An arginine projects from a helix of the target, a ferritin from Verrucomicrobiota, offering a binder both a positive charge and a long side chain to lie against. Nearby are a leucine, a tyrosine and loops bearing cysteine, histidine and tryptophan.

Target sequence: MSVPHPEVVSLLEKQLTHEFHAAQAYTALGYWCDVQHWSGYSQFFHKQAAEERTHAARILQHLADRDVVPQIGALAAPKKDYEDLEQCAQAAYDLERNNTRGIHEAYAVALKHGDFPAQVLLHWFISEQVEEEAWSDKLVAKTKRAACAGALLYLDRHLEKELSGTGGGGE

The starting design is a helical minibinder of 63 residues: NPSRDEQVLDGLEALVESGFPDETLDRAHAKILPYFRARRRGEDTDELFRALQQFYRDALRAQ

This is the structural model for those sequences.
């Protein structure tokens, strides 16, 4: 397999940085929720952080398989302080929308250079982002519908229970 | 037998599922949060737990 065009490499490395940023941002969200005693939201965001690391790994391995040593980019510190769970849910949605935009940009460059292996990689990401935007949009809606802190706690507990079937929700 | 943590949250679920107003759910949360803060710090939770149990009994009895 030939080495990718430098512009394709550049956009894949840019997306790699977005995936690592998302992992860091979800980690920050998870610990803010933990400190605030939103155990279900905390576990959910920690699960998302782990998934973003697997997304980064897909890009890293693709580049390595094509004889490119991947550049690991610098990351700015993620937002630390939130006002409430609605702001947390909105932040998650914004992260996923930003990832989708980066993936579409990388795909356009892969098309420009006729890079079929990069296109196959990015098809997986495009499909994944449909799911990521769907759940994050639903999380925003559910969080908004819980009109008070007690209702939020009810939602939080049920989120934690749903996660136990996926290995996320612990006692 | 459910743990104290489970009982605290089961009470809140009972209020939600019985259709209690947001004000009552917020009062429940205001008592639940100090309980979990004390639990995390390893502090005695007996008084906080008993106050929560009494709150649930009073709310459900009035219905």
């Amino acid at each position: 397999m030939s080495v990718p065009h430098p512009e394709v490499v550049s956009l894949l490395e840019k997306q790699l940085t977005h995936e690592f940023h998302a992992a860091q941002a979800y980690t920050a969200l998870g610990y803010w929720c933990d400190v605030q005693h939103w155990s279900g939201y905390s576990q959910f965001f920690h699960k998302q952080a782990a998934e973003e690391r697997t997304h980064a790994a897909r890009i890293l391995q693709h580049l390595a398989d094509r004889d490119v040593v991947p550049q690991i980019g610098a990351l700015a510190a993620p937002k630390k302080d939130y006002e409430d769970l609605e702001q947390c849910a909105q932040a998650a949605y914004d992260l996923e929308r930003n990832n989708t935009r980066g993936i579409h940009e990388a795909y356009a460059v892969a098309l420009k250079h006729g890079d079929f292996p990069a296109q196959v990689l990015l098809h997986w990401f495009i499909s994944e982002q449909v799911e990521e935007e769907a759940w994050s949009d639903k999380l925003v809606a559910k969080t908004k519908r819980a009109a008070c802190a007690g209702a939020l706690l009810y939602l939080d507990r049920h989120l934690e229970k749903e996660l136990s079937g996926t290995g996320g929700g612990g006692e | 037998n459910p743990s104290r943590d489970e009982q605290v949250l089961d009470g809140l679920e009972a209020l939600v599922e019985s259709g209690f107003p947001d004000e009552t759910l917020d009062r429940a949360h205001a008592k639940i949060l100090p309980y979990f803060r004390a639990r995390r710090r390893g502090e005695d939770t007996d008084e906080l737990f008993r106050a929560l149990q009494q709150f649930y009994r009073d709310a459900l009895r009035a219905q």

Binder helix 1 meets that arginine, Arg157, and the target's Leu153 and Tyr154, while helix 2 stretches from target Cys148 to Asp34. All structures and effects described here come from computation, not experiment. Each step swaps binder residues in the reference, the best design so far.

What happens on changing leucine 9 and isoleucine 32 to tryptophan?

Prediction: The variant ranks lower. Both positions still touch target Leu153, and Trp32 reaches His37, but position 9 loses its backbone hydrogen bond to Arg157. Binder Asp10 also loses its salt bridge to Arg157, Asp26 its bond to Gly150, and Phe36 its contact with His37, suggesting that the bulky rings displace their neighbours.

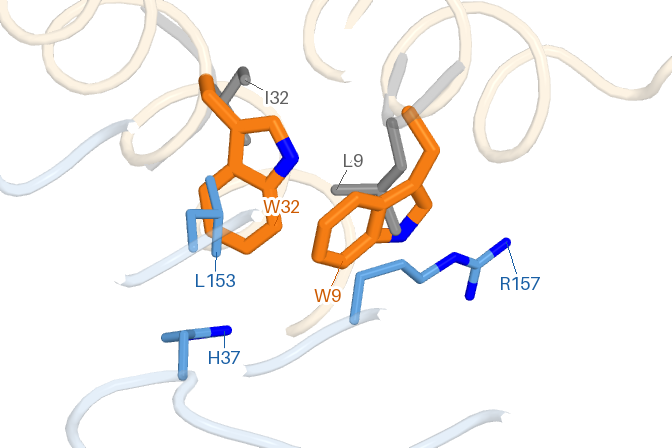
Leucine 9 and isoleucine 32 to tryptophan beside His37, Leu153 and Arg157, with old side chains gray, new ones orange and target residues blue. The close-ups each come from a single predicted structure, whose polar contacts are dashed; some don't hold up in repeat predictions, and the text doesn't count them.

What about aspartate 10 to lysine with arginine 40 to glutamine?

Prediction: The pair is predicted to weaken binding greatly. In the reference, Asp10 forms a salt bridge with target Arg157, and Arg40 with target Asp34. The variant cannot be placed reliably, plausibly because one charge is reversed and the other removed.

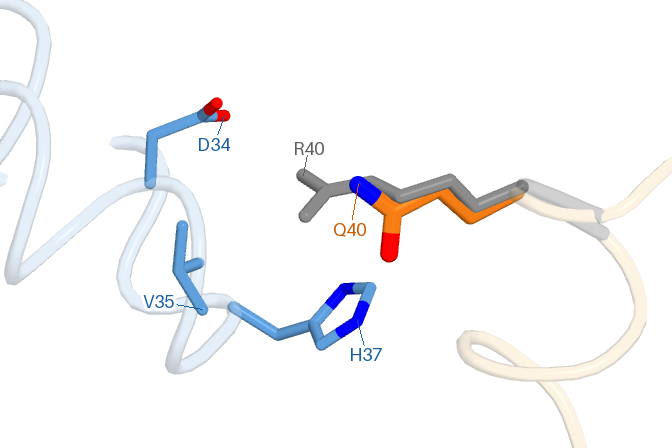
Arginine 40 to glutamine, overlaid on the reference pose near target Asp34, Val35 and His37.

How do leucine 9 to valine, leucine 25 to isoleucine and aspartate 26 to alanine fare?

Prediction: They rank far lower, with no dependable bound structure. Binder Leu25 lies against target Cys148 and Gly150, while Asp26 hydrogen-bonds to the backbone of Ala149 and Gly150. Alanine's side chain cannot form such bonds, and beta-branched valine and isoleucine may suit the helices poorly.

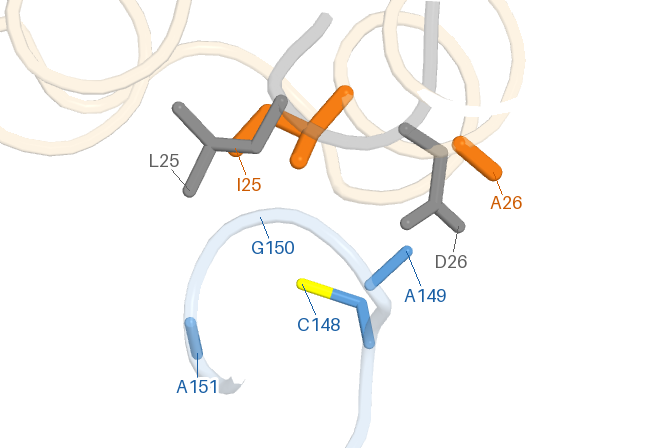
Leucine 25 to isoleucine and aspartate 26 to alanine, beside target Cys148 through Ala151.

Suppose the swaps are glutamate 6 to aspartate and aspartate 22 to glutamate?

Prediction: The predicted effect is strongly negative, and the binder's position becomes uncertain. Glu6 only grazes target Arg157, and Asp22 rests against target Cys148. Both swaps preserve charge, and these contacts do not explain the drop.

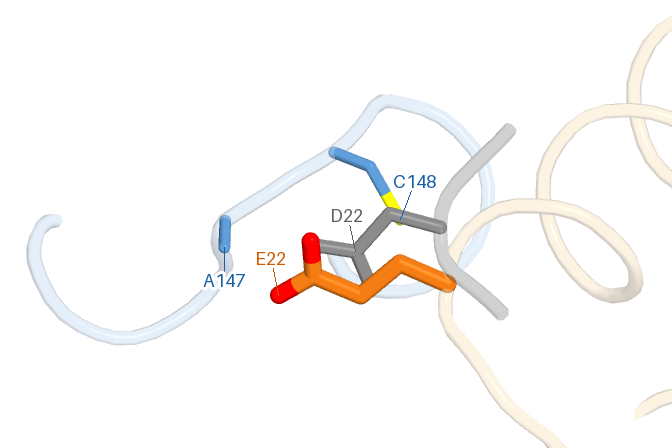
Aspartate 22 to glutamate, near target Ala147 and Cys148.

What follows from leucine 9 to histidine, arginine 37 to aspartate and arginine 40 to phenylalanine?

Prediction: This step is predicted to be highly deleterious, yielding no convincing complex. Binder Leu9 normally covers target Leu153 and Arg157, and both binder arginines touch target His37. A more polar residue at position 9 could contribute, as could losing Arg40's bridge to Asp34.

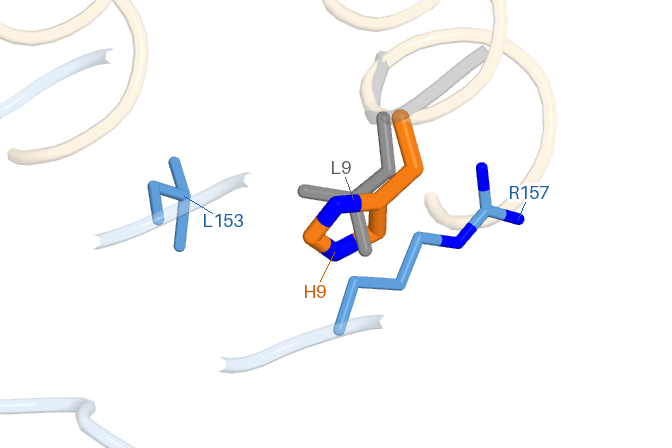
Leucine 9 to histidine, overlaid on the reference pose beside target Leu153 and Arg157.

And leucine 9 to lysine, aspartate 10 to serine and glutamate 13 to glutamine?

Prediction: Binding is predicted to weaken sharply, and no clear placement emerges. Both binder acids pair with target Arg157, and Glu13 also with Lys161. Removing them while adding lysine probably sets helix 1 at odds with this positive patch.

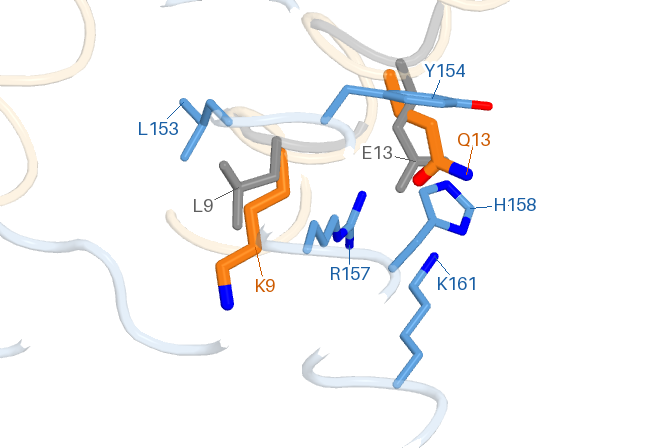
Glutamate 13 to glutamine and leucine 9 to lysine, on the reference pose near target Leu153, Tyr154, Arg157 and Lys161.

What do glutamate 6 to phenylalanine and glutamate 13 to arginine do?

Prediction: The design ranks far lower, its docking unresolved. Binder Glu6 is peripheral, so the likelier cause is position 13, where arginine would face like charges on target Arg157 and Lys161.

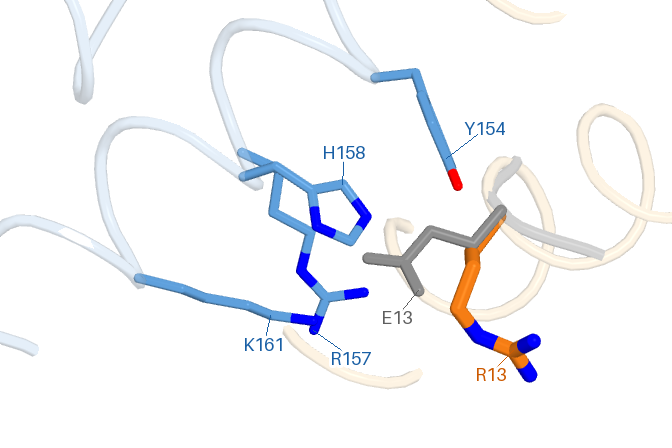
Glutamate 13 to arginine, on the reference pose near target Tyr154, Arg157 and Lys161.

What comes of leucine 12 to tyrosine, leucine 25 to aspartate and arginine 40 to methionine?

Prediction: A large negative effect is predicted, without a trustworthy pose. Both leucines sit against target Gly150, where the absence of a side chain allows close approach. Tyrosine may crowd that spot and aspartate bury a charge, while methionine cannot form a salt bridge with target Asp34.

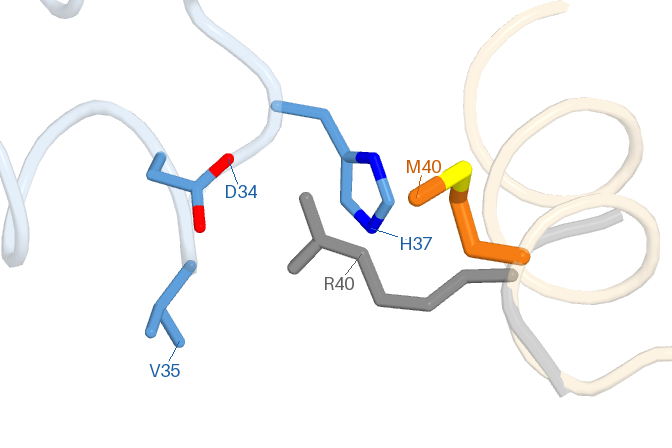
Arginine 40 to methionine, on the reference pose beside target Asp34, Val35 and His37.

How about aspartate 22 to asparagine with histidine 29 to tyrosine?

Prediction: The pair is predicted to strengthen binding, and this design becomes the reference. Asn22 keeps the contact with target Cys148. Tyr29 retains histidine's contacts with target Ala149 and Leu153 and adds Trp38, although binder Arg37 eases away from target His37. The longer aromatic side chain may fill the space better, but neither swap is tested alone.

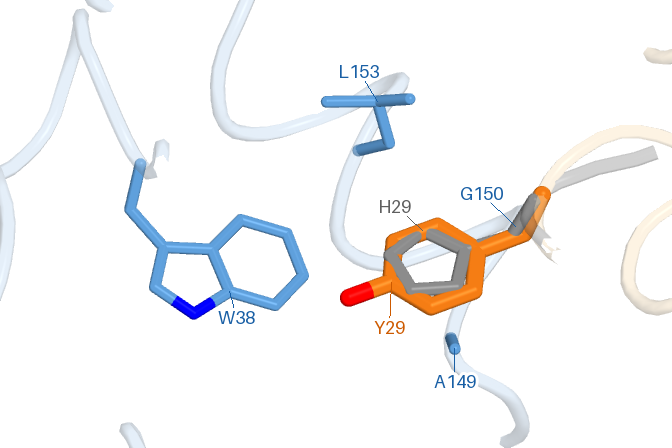
Histidine 29 to tyrosine, among target Trp38, Ala149, Gly150 and Leu153.

What is the effect of glutamate 13 to aspartate and arginine 61 to alanine?

Prediction: The step is predicted to be neutral, so the reference stands. Asp13 still touches target Tyr154 and bridges to Arg157, but gives up packing against Arg157 and the bridge to Lys161. Position 61, in binder helix 3, has no lasting target contact either way. The charge pairing with Arg157 may matter more than side-chain length.

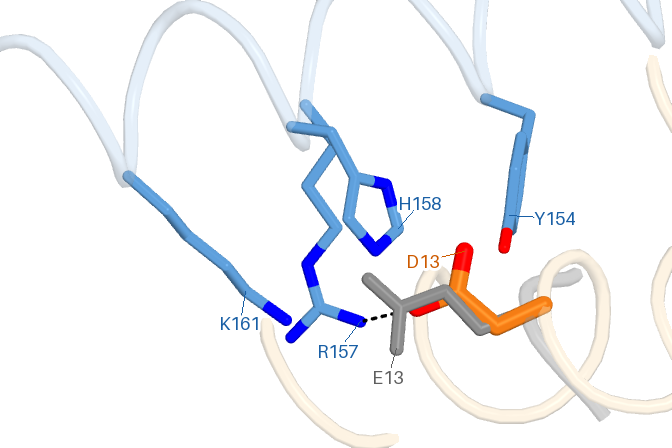
Glutamate 13 to aspartate, near target Tyr154, Arg157 and Lys161.

Where do asparagine 1 to glycine, aspartate 5 to threonine and arginine 57 to alanine lead?

Prediction: The variant ranks higher and is carried forward as the reference. These positions, at the binder's tip and in helices 1 and 3, make no consistent target contact before or after. Binder Phe36 newly touches target Leu153, so an indirect adjustment is possible, but the cause is unclear.

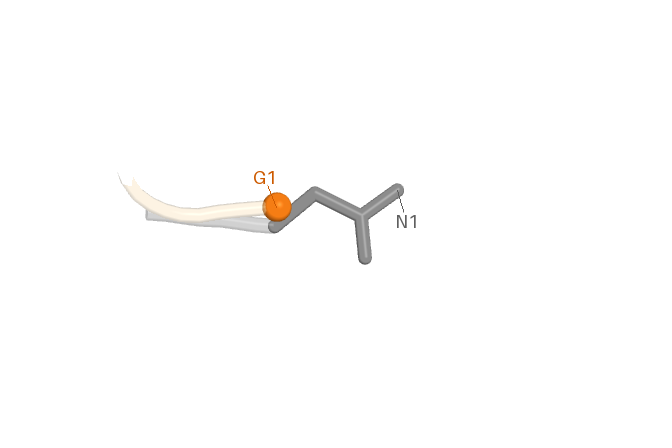
Asparagine 1 to glycine, with no target residue near enough to draw.

What happens with glutamate 17 to glutamine and aspartate 26 to isoleucine?

Prediction: These swaps are predicted to be strongly deleterious, leaving the binding mode undefined. Binder Glu17 hydrogen-bonds to target Tyr154, as glutamine might also do. Isoleucine cannot replace Asp26's bonds to the target backbone, making it the likelier cause.

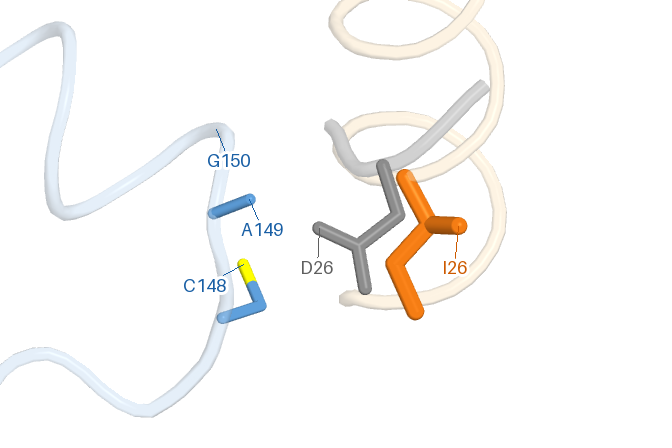
Aspartate 26 to isoleucine, on the reference pose beside target Cys148, Ala149 and Gly150.

How do leucine 9 to proline, glutamate 17 to aspartate and asparagine 22 to leucine compare with the reference?

Prediction: They rank much lower and give no reliable complex. Proline may disrupt helix 1 where it meets target Leu153 and Arg157. Aspartate could also fall short of target Tyr154, and leucine alters the residue facing Cys148.

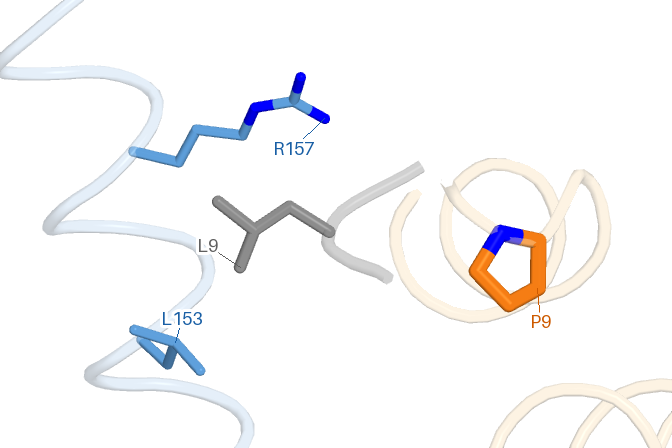
Leucine 9 to proline, on the reference pose near target Leu153 and Arg157.

What of glutamate 17 to methionine, leucine 33 to phenylalanine and arginine 40 to leucine?

Prediction: Much weaker binding is predicted, with no settled orientation. In the reference, Arg40 bridges to target Asp34 and hydrogen-bonds to the backbone of Asp34 and Val35. Nonpolar side chains cannot reproduce this or Glu17's bond to Tyr154, and phenylalanine may crowd target His37 where Leu33 fits.

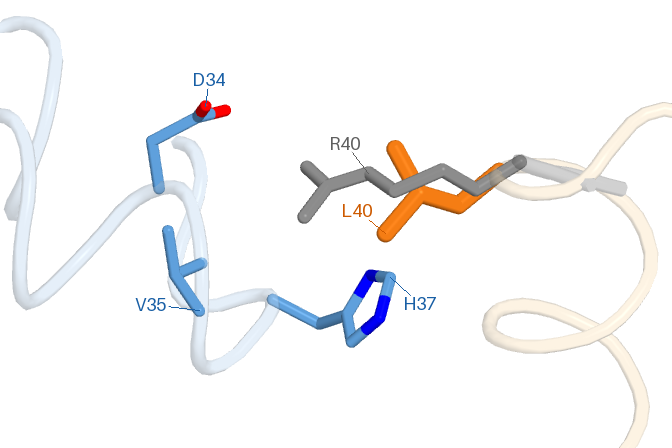
Arginine 40 to leucine, on the reference pose by target Asp34, Val35 and His37.

Suppose the step is leucine 12 to alanine, leucine 33 to phenylalanine and arginine 37 to leucine?

Prediction: The predicted effect is heavily negative, and the pose is in doubt. Binder Arg37 now only brushes target His37, so the cause more probably lies in shrinking Leu12 away from target Leu153 or enlarging Leu33 against His37.

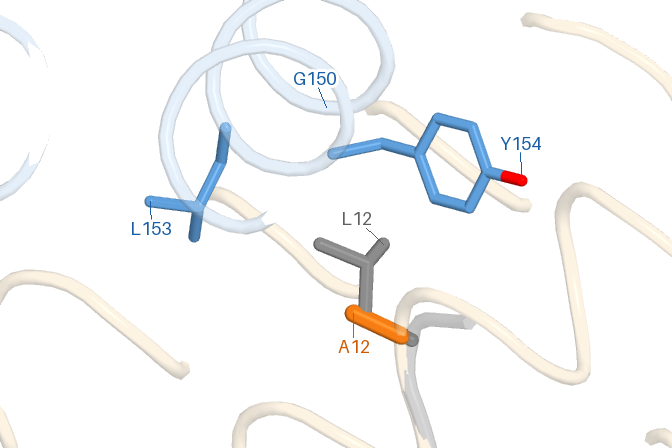
Leucine 12 to alanine, on the reference pose near target Gly150, Leu153 and Tyr154.

What results from glutamate 6 to tyrosine, aspartate 26 to valine and arginine 37 to glutamate?

Prediction: The design ranks far lower and cannot be positioned with confidence. Binder Glu6 and Arg37 hardly reach the target, which again points to Asp26, whose bonds to the target backbone valine cannot supply.

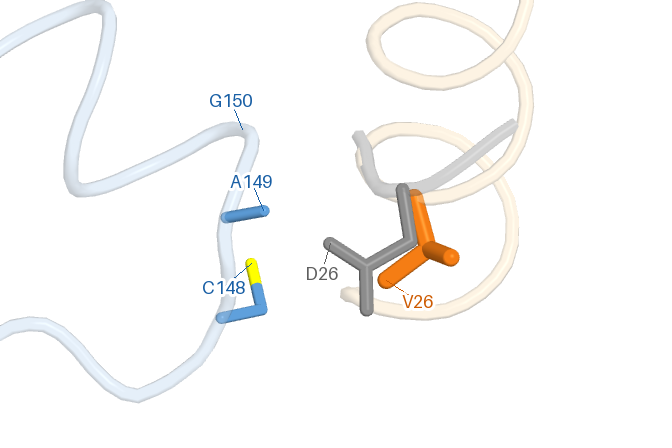
Aspartate 26 to valine, on the reference pose by target Cys148, Ala149 and Gly150.

The best design overall combines asparagine 1 to glycine, aspartate 5 to threonine, aspartate 22 to asparagine, histidine 29 to tyrosine and arginine 57 to alanine. It ranks far higher than the start, and its interface is predicted with confidence.

Final sequence: GPSRTEQVLDGLEALVESGFPNETLDRAYAKILPYFRARRRGEDTDELFRALQQFYADALRAQ

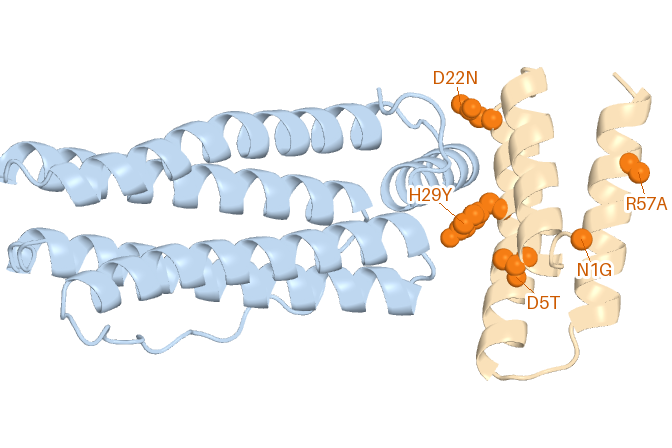
The final complex, with the target pale blue, the binder pale orange and side chains that differ from the start as orange spheres.

Because the swaps come in groups, each position's role is an inference. On binder helix 1, the predictions favor acids at positions 10 and 13 facing target Arg157, with either glutamate or aspartate at 13, and Val16 and Glu17 against target Tyr154. They favor medium-sized aliphatic residues at 9, 12, 25 and 32 over the target's Gly150 and Leu153 surface. On helix 2, they favor Asp26 bonding to the backbone at the start of a target helix, Tyr29 reaching Trp38 (in company with Asn22), Leu33 and Phe36 against His37, and Arg40 paired with Asp34.

The predictions argue against positive charge opposite target Arg157, nonpolar replacements for binder Asp26 or Arg40, and very bulky rings, charges or proline in the aliphatic patch.